User: What chemical problem does a helical surface pose when it mixes charged side chains with small hydrophobic patches? My target is an Hpt domain-containing protein from Vibrio, and my binder is a nanobody.

Target sequence: MTRFLKLITIYLFLINNKRCSTYMNSDSSLHTQWLTHFPADMQHHMAKVYLETMTEDLEALKEHLHEPKHLLQTVHKIKGGLAQIGLERIHQSALLTEQLGRSDSPLYQTALEKLITDLELSVNDVHHWVAQHT

Starting nanobody: DVQLQASGGGSVQAGGSLRLSCVASQNLSDFYALGWYRQVPGSQRERVALIVAGSIKYAGSVEGRFTISRDNAKNSIYLQMNNLKPEDSAVYYCRARNRYGYWGQGTQVTVSS

Computed backbone of the complex, before any changes:
């Protein structure tokens, strides 16, 4: 069994979950639930750090999407940040995207575009969470 | 659909000031990021100033001379530009980001020596 076939299987699973959970991708609680893992007096700070950091990283991803091989370091940084805050669903997407990029997979571009979409939704939901919890 | 209308550009001598305005067609609170960018022909757009989560960042070349601000009641974003230099000459674009990114049409700033 090749690593390429294994990666294709994982990627198809992620695509299917996206289609099956279209309403979940719009559900703000799924993108903000990770904040409940922190003490209440830190949640607002963690949300602001996430917004500031991810806005920079999303800008870099989208600006250079036409040359995706140059984004591997940025994807690696995003993966590490998602792991630290425990945003597990998107962390798995970032992990897969990084693996596809390192293996020069033809699926890298598609995985990167999905990661960007997931991150944009999460940033938008955290932004609204901050407005509601101020 | 979101519309951004930029204005306030013009010609000024070096050392002068200009204030750019950008009016959004919806509440600024709908956007997680608000900013000003500039572009000289033949170059990529450069971020000049950004507001995210109440934090403000400036490009090093304009820090201390430019001030970004917002007025939620007027759905407006501003860029106060002081002590202008010829290298500040560019087309200035406002930007607002939510799930999507939106650009204003641009306003020309020309600084003569």
């Amino acid at each position: 069994m090749t690593r390429f076939l294994k990666l294709i299987t994982i990627y198809l699973f992620l695509i299917n979950n996206k289609r099956c959970s279209t309403y979940m991708n719009s559900d703000s609680s799924l993108h903000t639930q990770w904040l409940t893992h922190f003490p209440a007096d830190m949640q607002h700070h963690m949300a602001k750090v996430y917004l500031e950091t991810m806005t920079e990283d999303l800008e870099a991803l989208k600006e250079h999407l036409h040359e995706p091989k140059h984004l591997l370091q940025t994807v690696h940084k995003i993966k590490g940040g998602l792991a630290q805050i425990g945003l597990e669903r998107i962390h798995q997407s970032a992990l897969l995207t990084e693996q596809l990029g390192r293996s020069d997979s033809p699926l890298y571009q598609t995985a990167l575009e999905k990661l960007i979409t997931d991150l944009e939704l999460s940033v938008n939901d955290v932004h609204h969470w901050v407005a509601q919890h101020t | 659909d979101v519309q951004l209308q930029a204005s306030g550009g013009g010609s000024v001598q070096a050392g002068g000031s200009l204030r750019l305005s950008c009016v959004a067609s919806q509440n600024l609170s709908d956007f997680y990021a608000l900013g000003w960018y500039r572009q000289v022909p033949g170059s990529q757009r450069e971020r000049v100033a950004l507001i995210v989560a109440g934090s403000i960042k400036y490009a090093g070349s304009v820090e201390g001379r430019f001030t970004i601000s917002r007025d939620n009641a007027k759905n407006s974003i501003y860029l106060q530009m002081n002590n202008l230099k010829p290298e500040d000459s560019a087309v200035y674009y406002c930007r607002a980001r939510n799930r999507y990114g939106y650009w204003g049409q641009g306003t020309q700033v020309t600084v003569s020596s």

Expert: A binder has to cover the hydrophobic patches while offering partners to the charges it shields from water. Here the target presents Leu51, Leu121 and Val123 among the acidic Glu52, Glu56, Glu59 and Glu120 and the basic Lys48 and Lys62. Numbering is sequential along each chain, with no antibody scheme. All structures and binding outcomes here are computed, not measured.

User: Does K57S, in the nanobody's CDR2, compromise recognition of the target?

Expert: Yes, predicted recognition is severely compromised. Lys57 forms a salt bridge with the target's Glu56, and serine is too short and lacks the charge to replace it. The variant has no reliable bound structure, so the importance of that bridge is an inference. The starting design remains the parent sequence.

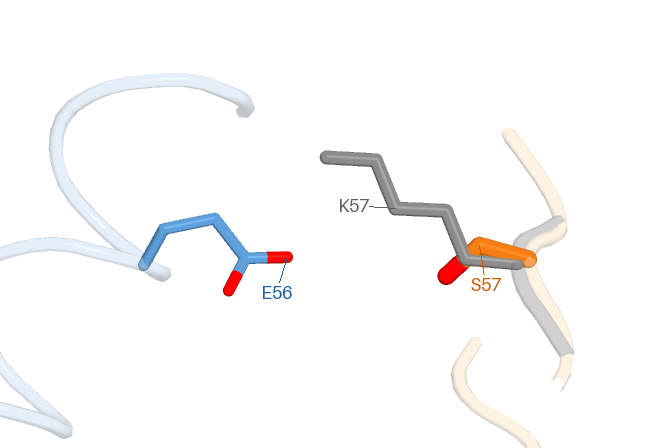
K57S overlaid on the parent's pose near target Glu56, with the old side chain in gray, the new one in orange and target residues in blue. In every panel, a dashed line is a polar contact in that particular model; the description keeps to bonds found in a majority of the models.

User: Does S29N, in CDR1, make the binder less effective?

Expert: No, it is predicted to be more effective. Both serine and asparagine make a backbone hydrogen bond to the target's His127, so the contacts don't explain the gain. S29N joins the parent sequence.

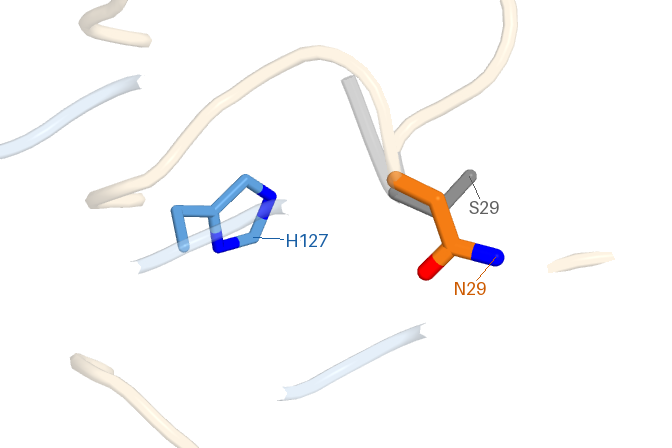
S29N beside target His127.

User: So if I introduce I56A in CDR2, does binding go down?

Expert: No, predicted binding goes up. Neither isoleucine nor alanine keeps a steady contact with the target, and the binder's neighboring Ser55 stops packing against target Glu52. The benefit may be indirect, perhaps through the loop's shape. I56A is carried forward alongside S29N.

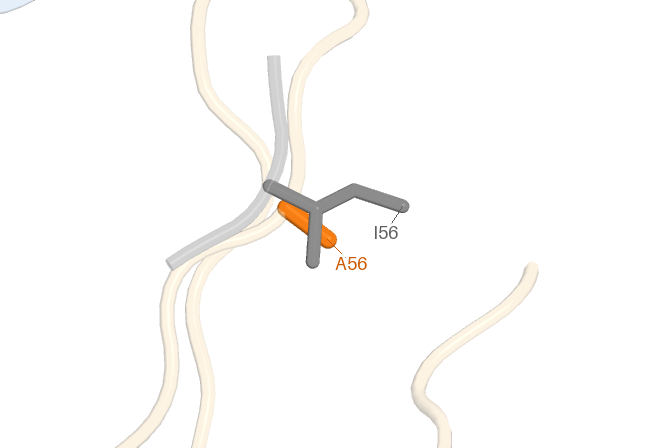
I56A, with no target residue near enough to be drawn.

User: How does D30E, in CDR1, change affinity?

Expert: It probably leaves the computed affinity unchanged. Either acid only grazes the target's Asn124, His127 and His128, so an extra methylene has little to act on. The binder's Arg99 loses its packing against Asn124 at no evident cost. The parent keeps Asp30.

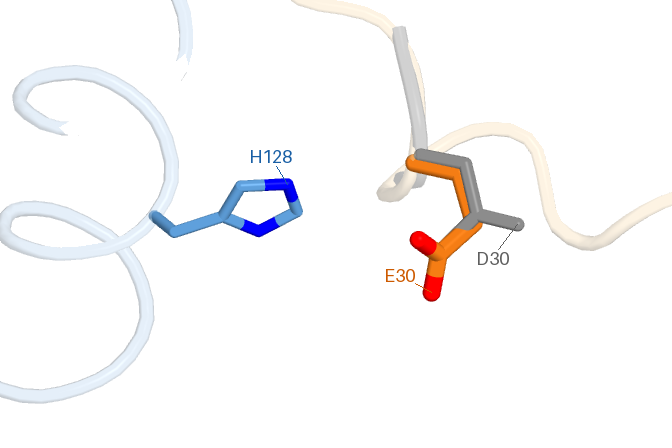
D30E near target His128.

User: What is your verdict on Y32W, in CDR1: a help, a hindrance, or neither?

Expert: A hindrance, the predictions say. Tyr32 lies against the target's Thr55, Val123 and His127 and hydrogen-bonds to Glu120. Tryptophan retains Val123 and His127 and packs against Glu120 and Asn124, but it leaves Thr55 and shifts the hydrogen bond to Asn124.

Elsewhere, the binder's Arg99 gains a salt bridge to Glu120, while its framework residues Tyr37 and Arg47 lose hold of target Glu59. The larger ring seems to reseat the nanobody at the expense of those distant contacts. Tyr32 stays.

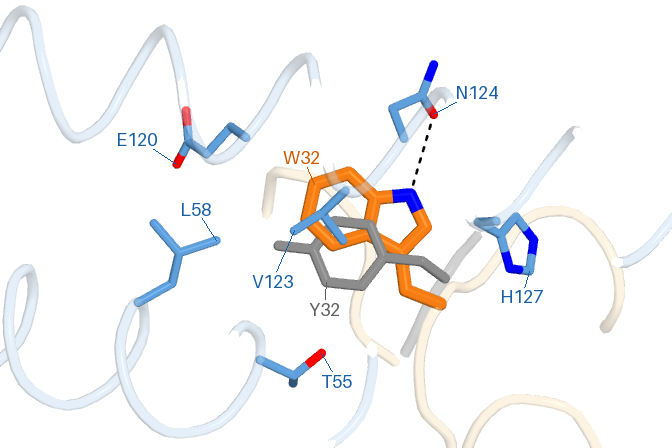
Y32W among target Thr55, Leu58, Glu120, Val123, Asn124 and His127.

User: Does R99I, in CDR3, compromise recognition?

Expert: No, modelled recognition improves. In the parent, Arg99 rests against the target's Leu121 and Asn124 without forming a salt bridge. Isoleucine keeps only the Leu121 contact. A branched hydrocarbon plausibly suits that leucine better than a long, flexible side chain carrying an unpaired charge. R99I enters the parent sequence.

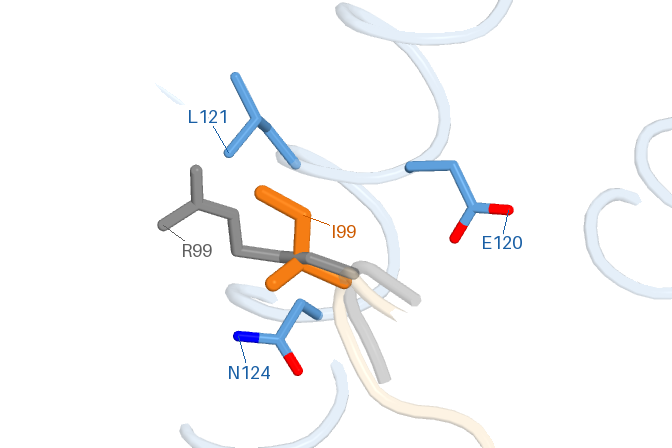
R99I near target Glu120, Leu121 and Asn124.

User: Does A53E, in CDR2, render the binder less effective?

Expert: Yes, it is expected to be far less effective. Ala53 tucks its methyl group against the target's Lys48 and Leu51. Glutamate might in principle pair with that lysine, but no dependable pose emerges. It probably brings too much bulk and charge into a close fit beside a leucine. The parent keeps Ala53.

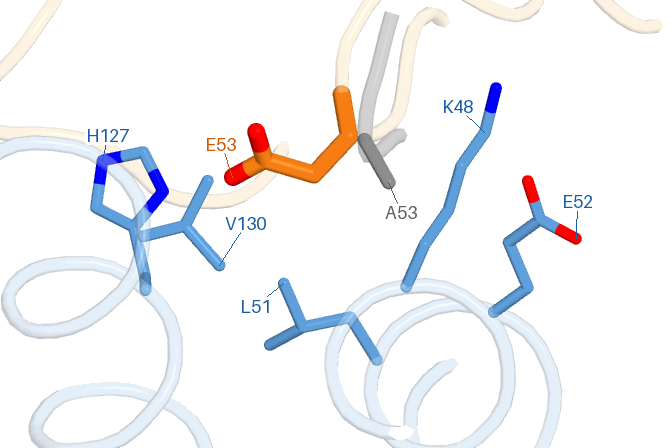
A53E with target Lys48, Leu51, Glu52, His127 and Val130.

User: If I introduce Y32K, does binding go down?

Expert: Yes, predicted binding drops sharply. Lysine could conceivably reach the target's Glu120, but it lacks the flat ring that Tyr32 sets against Thr55, Val123 and His127. The complex can no longer be modelled with confidence, which suggests that charge is no substitute for that packing. The mutation is discarded.

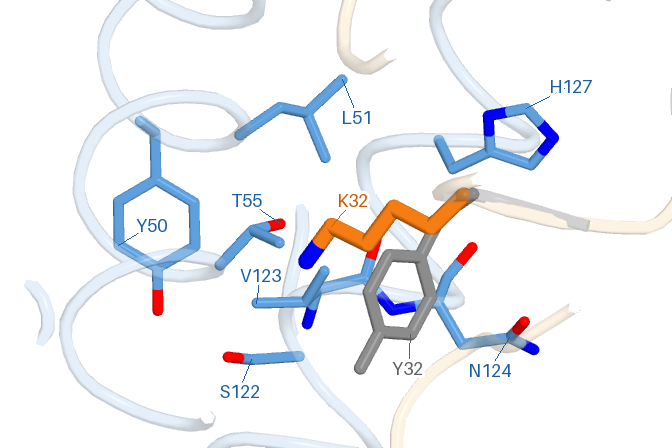
Y32K overlaid on the parent's pose, with target Tyr50, Leu51, Thr55, Ser122, Val123, Asn124 and His127.

User: How does Y32T change affinity?

Expert: It probably lowers it a great deal, going by the predictions. Threonine still touches the target's Val123 and His127, but loses Thr55 and the hydrogen bond to Glu120. The salt bridge from binder Lys57 to target Glu56 also disappears. Threonine has a hydroxyl, but apparently holds it too near the backbone to do tyrosine's job. The parent is unchanged.

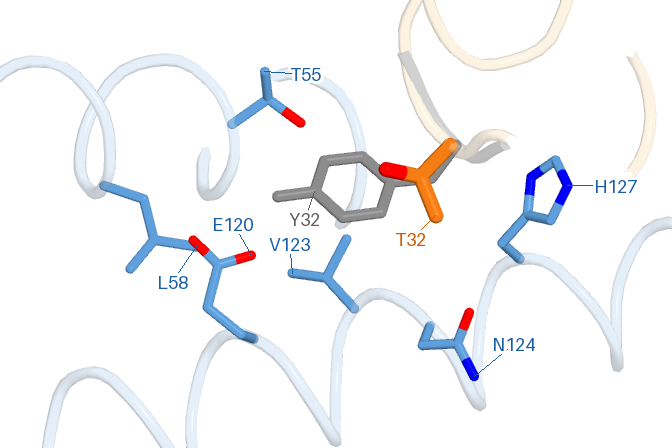
Y32T among target Thr55, Leu58, Glu120, Val123, Asn124 and His127.

User: Is A53R a help, a hindrance, or neither?

Expert: A large predicted hindrance. Alanine's snug contact with the target's Lys48 and Leu51 gives way to a complex with no trustworthy pose. Repulsion from Lys48 could contribute, but glutamate also fares badly here, so the simpler inference is that a long, charged side chain of either sign does not fit. Ala53 stays.

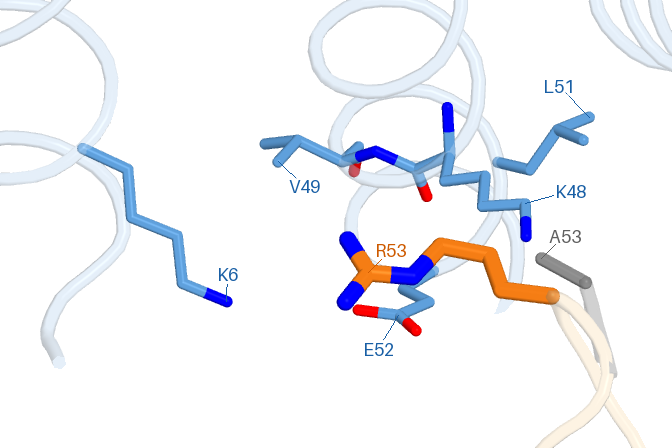
A53R overlaid on the parent's pose, with target Lys6, Lys48, Val49, Leu51 and Glu52.

User: Does N29D compromise recognition?

Expert: No, predicted recognition is essentially unaffected. Aspartate has nearly the shape of asparagine and preserves the backbone hydrogen bond to the target's His127. The added negative charge makes no evident difference, and the parent retains Asn29.

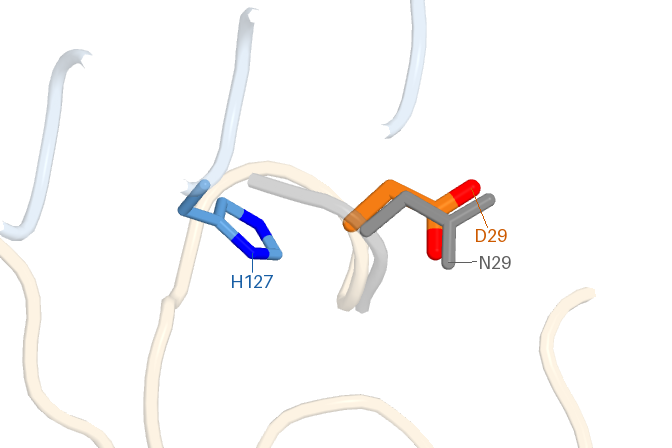
N29D beside target His127.

User: Does F31I, in CDR1, leave the binder less effective?

Expert: Yes, much less effective in the model. Both residues make a backbone hydrogen bond to the target's His127, but with isoleucine the binder's adjacent Tyr32 loses its packing against target Thr55. The phenylalanine ring may support the loop and position Tyr32, so a side chain can matter even when its residue meets the target through the backbone. Phe31 is kept.

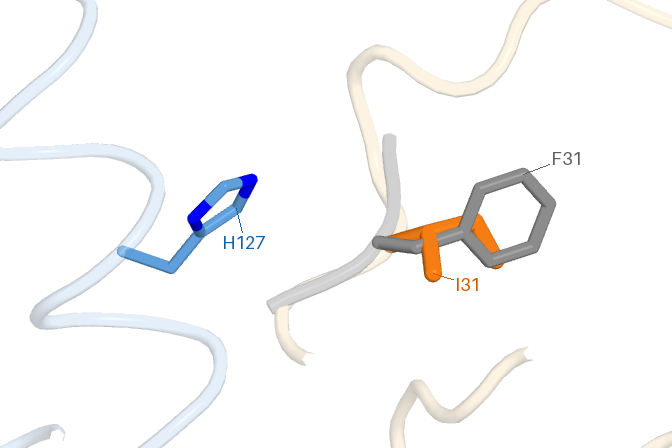
F31I beside target His127.

User: And if I introduce N29H, does binding go down?

Expert: No, computed binding holds steady. The backbone hydrogen bond to the target's His127 persists. Asparagine, aspartate and histidine all perform similarly, as might be expected of a main-chain contact, though why serine trails them remains unexplained. Asn29 stays in the parent.

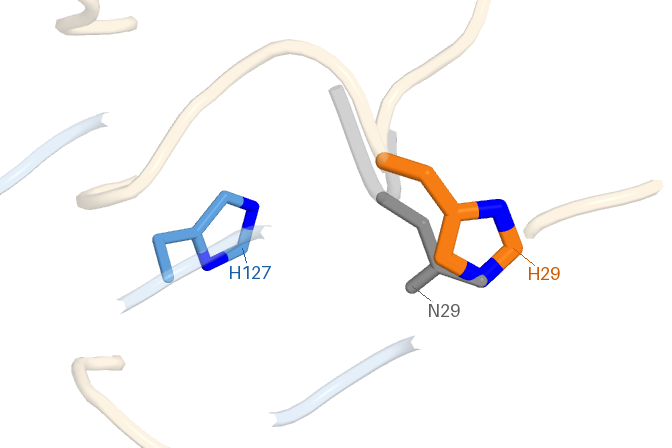
N29H beside target His127.

User: How does S55D, in CDR2, change affinity?

Expert: It probably leaves the predicted affinity about where it is. Ser55 only brushes the target's Glu52. Aspartate forms a salt bridge with target Lys48, and the binder's Ala53 gains a backbone hydrogen bond to that same lysine. However, the new carboxylate also sits near the negative Glu52, and the attraction and repulsion may cancel. The parent keeps Ser55.

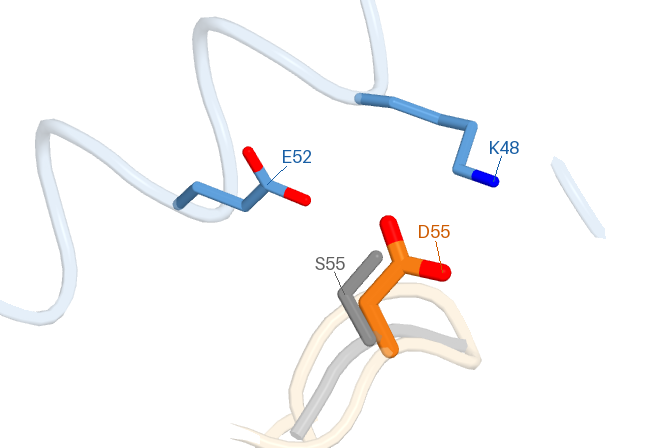
S55D with target Lys48 and Glu52.

User: What is your verdict on Y32H: help, hindrance, or neither?

Expert: A major hindrance, as modelled. Histidine keeps an aromatic ring against the target's Val123 and His127, but loses the Thr55 packing and the Glu120 hydrogen bond. Tryptophan and threonine give up those same contacts, suggesting that tyrosine's particular length and hydroxyl placement matter more than aromaticity alone. Tyr32 remains.

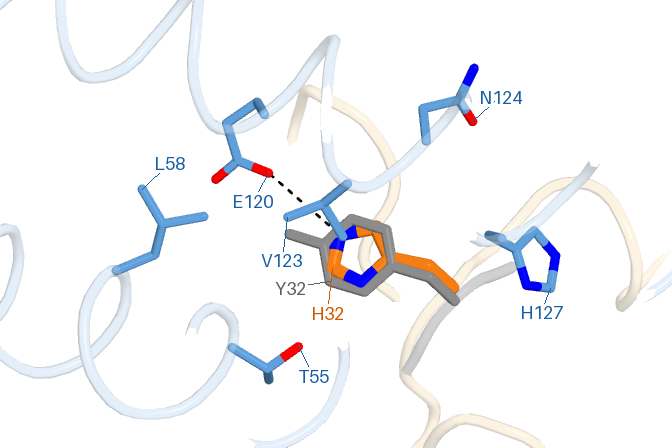
Y32H among target Thr55, Leu58, Glu120, Val123, Asn124 and His127.

User: Which design comes out best overall?

Expert: The one carrying S29N+I56A+R99I. It is predicted to bind far better than the starting nanobody, and its interface is modelled with confidence.

Final sequence: DVQLQASGGGSVQAGGSLRLSCVASQNLNDFYALGWYRQVPGSQRERVALIVAGSAKYAGSVEGRFTISRDNAKNSIYLQMNNLKPEDSAVYYCRARNIYGYWGQGTQVTVSS

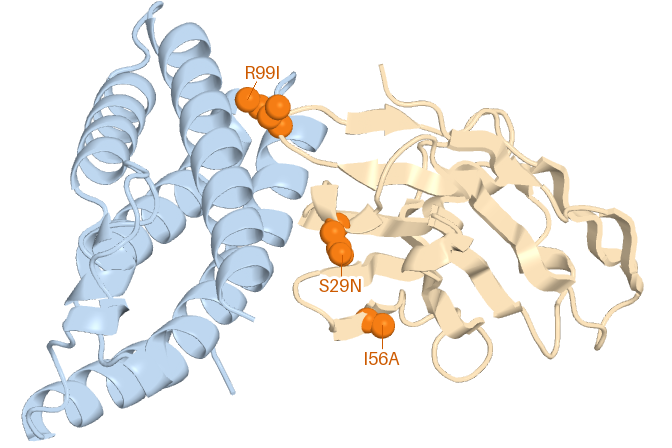
The whole final complex, with the target in pale blue, the binder in pale orange and the side chains that differ from the start as orange spheres.

User: What does this target want from a binder?

Expert: The predictions favor tyrosine at binder position 32, spanning the target's Thr55, Val123 and His127 and hydrogen-bonding to Glu120, with Phe31 beside it as a likely support. They favor small Ala53 against target Lys48 and Leu51, hydrophobic Ile99 against Leu121, and positive Lys57 opposite Glu56. Alanine is preferred to isoleucine at binder position 56, despite making no steady contact.

Other contacts are present but not tested by mutation. The binder's Tyr37 hydrogen-bonds to target Glu59, Arg47 pairs with Glu56 and Glu59, Val52 covers Leu51, Glu52 and Thr55, and Arg97 pairs with Glu120 despite lying near the positive Lys62.

There is latitude at the binder's edges: position 29 takes asparagine, aspartate or histidine, position 30 either acid, and position 55 serine or aspartate. The predictions argue against replacing Tyr32, trading the Phe31 ring for isoleucine, removing the charge of Lys57, or putting a long, charged side chain at position 53.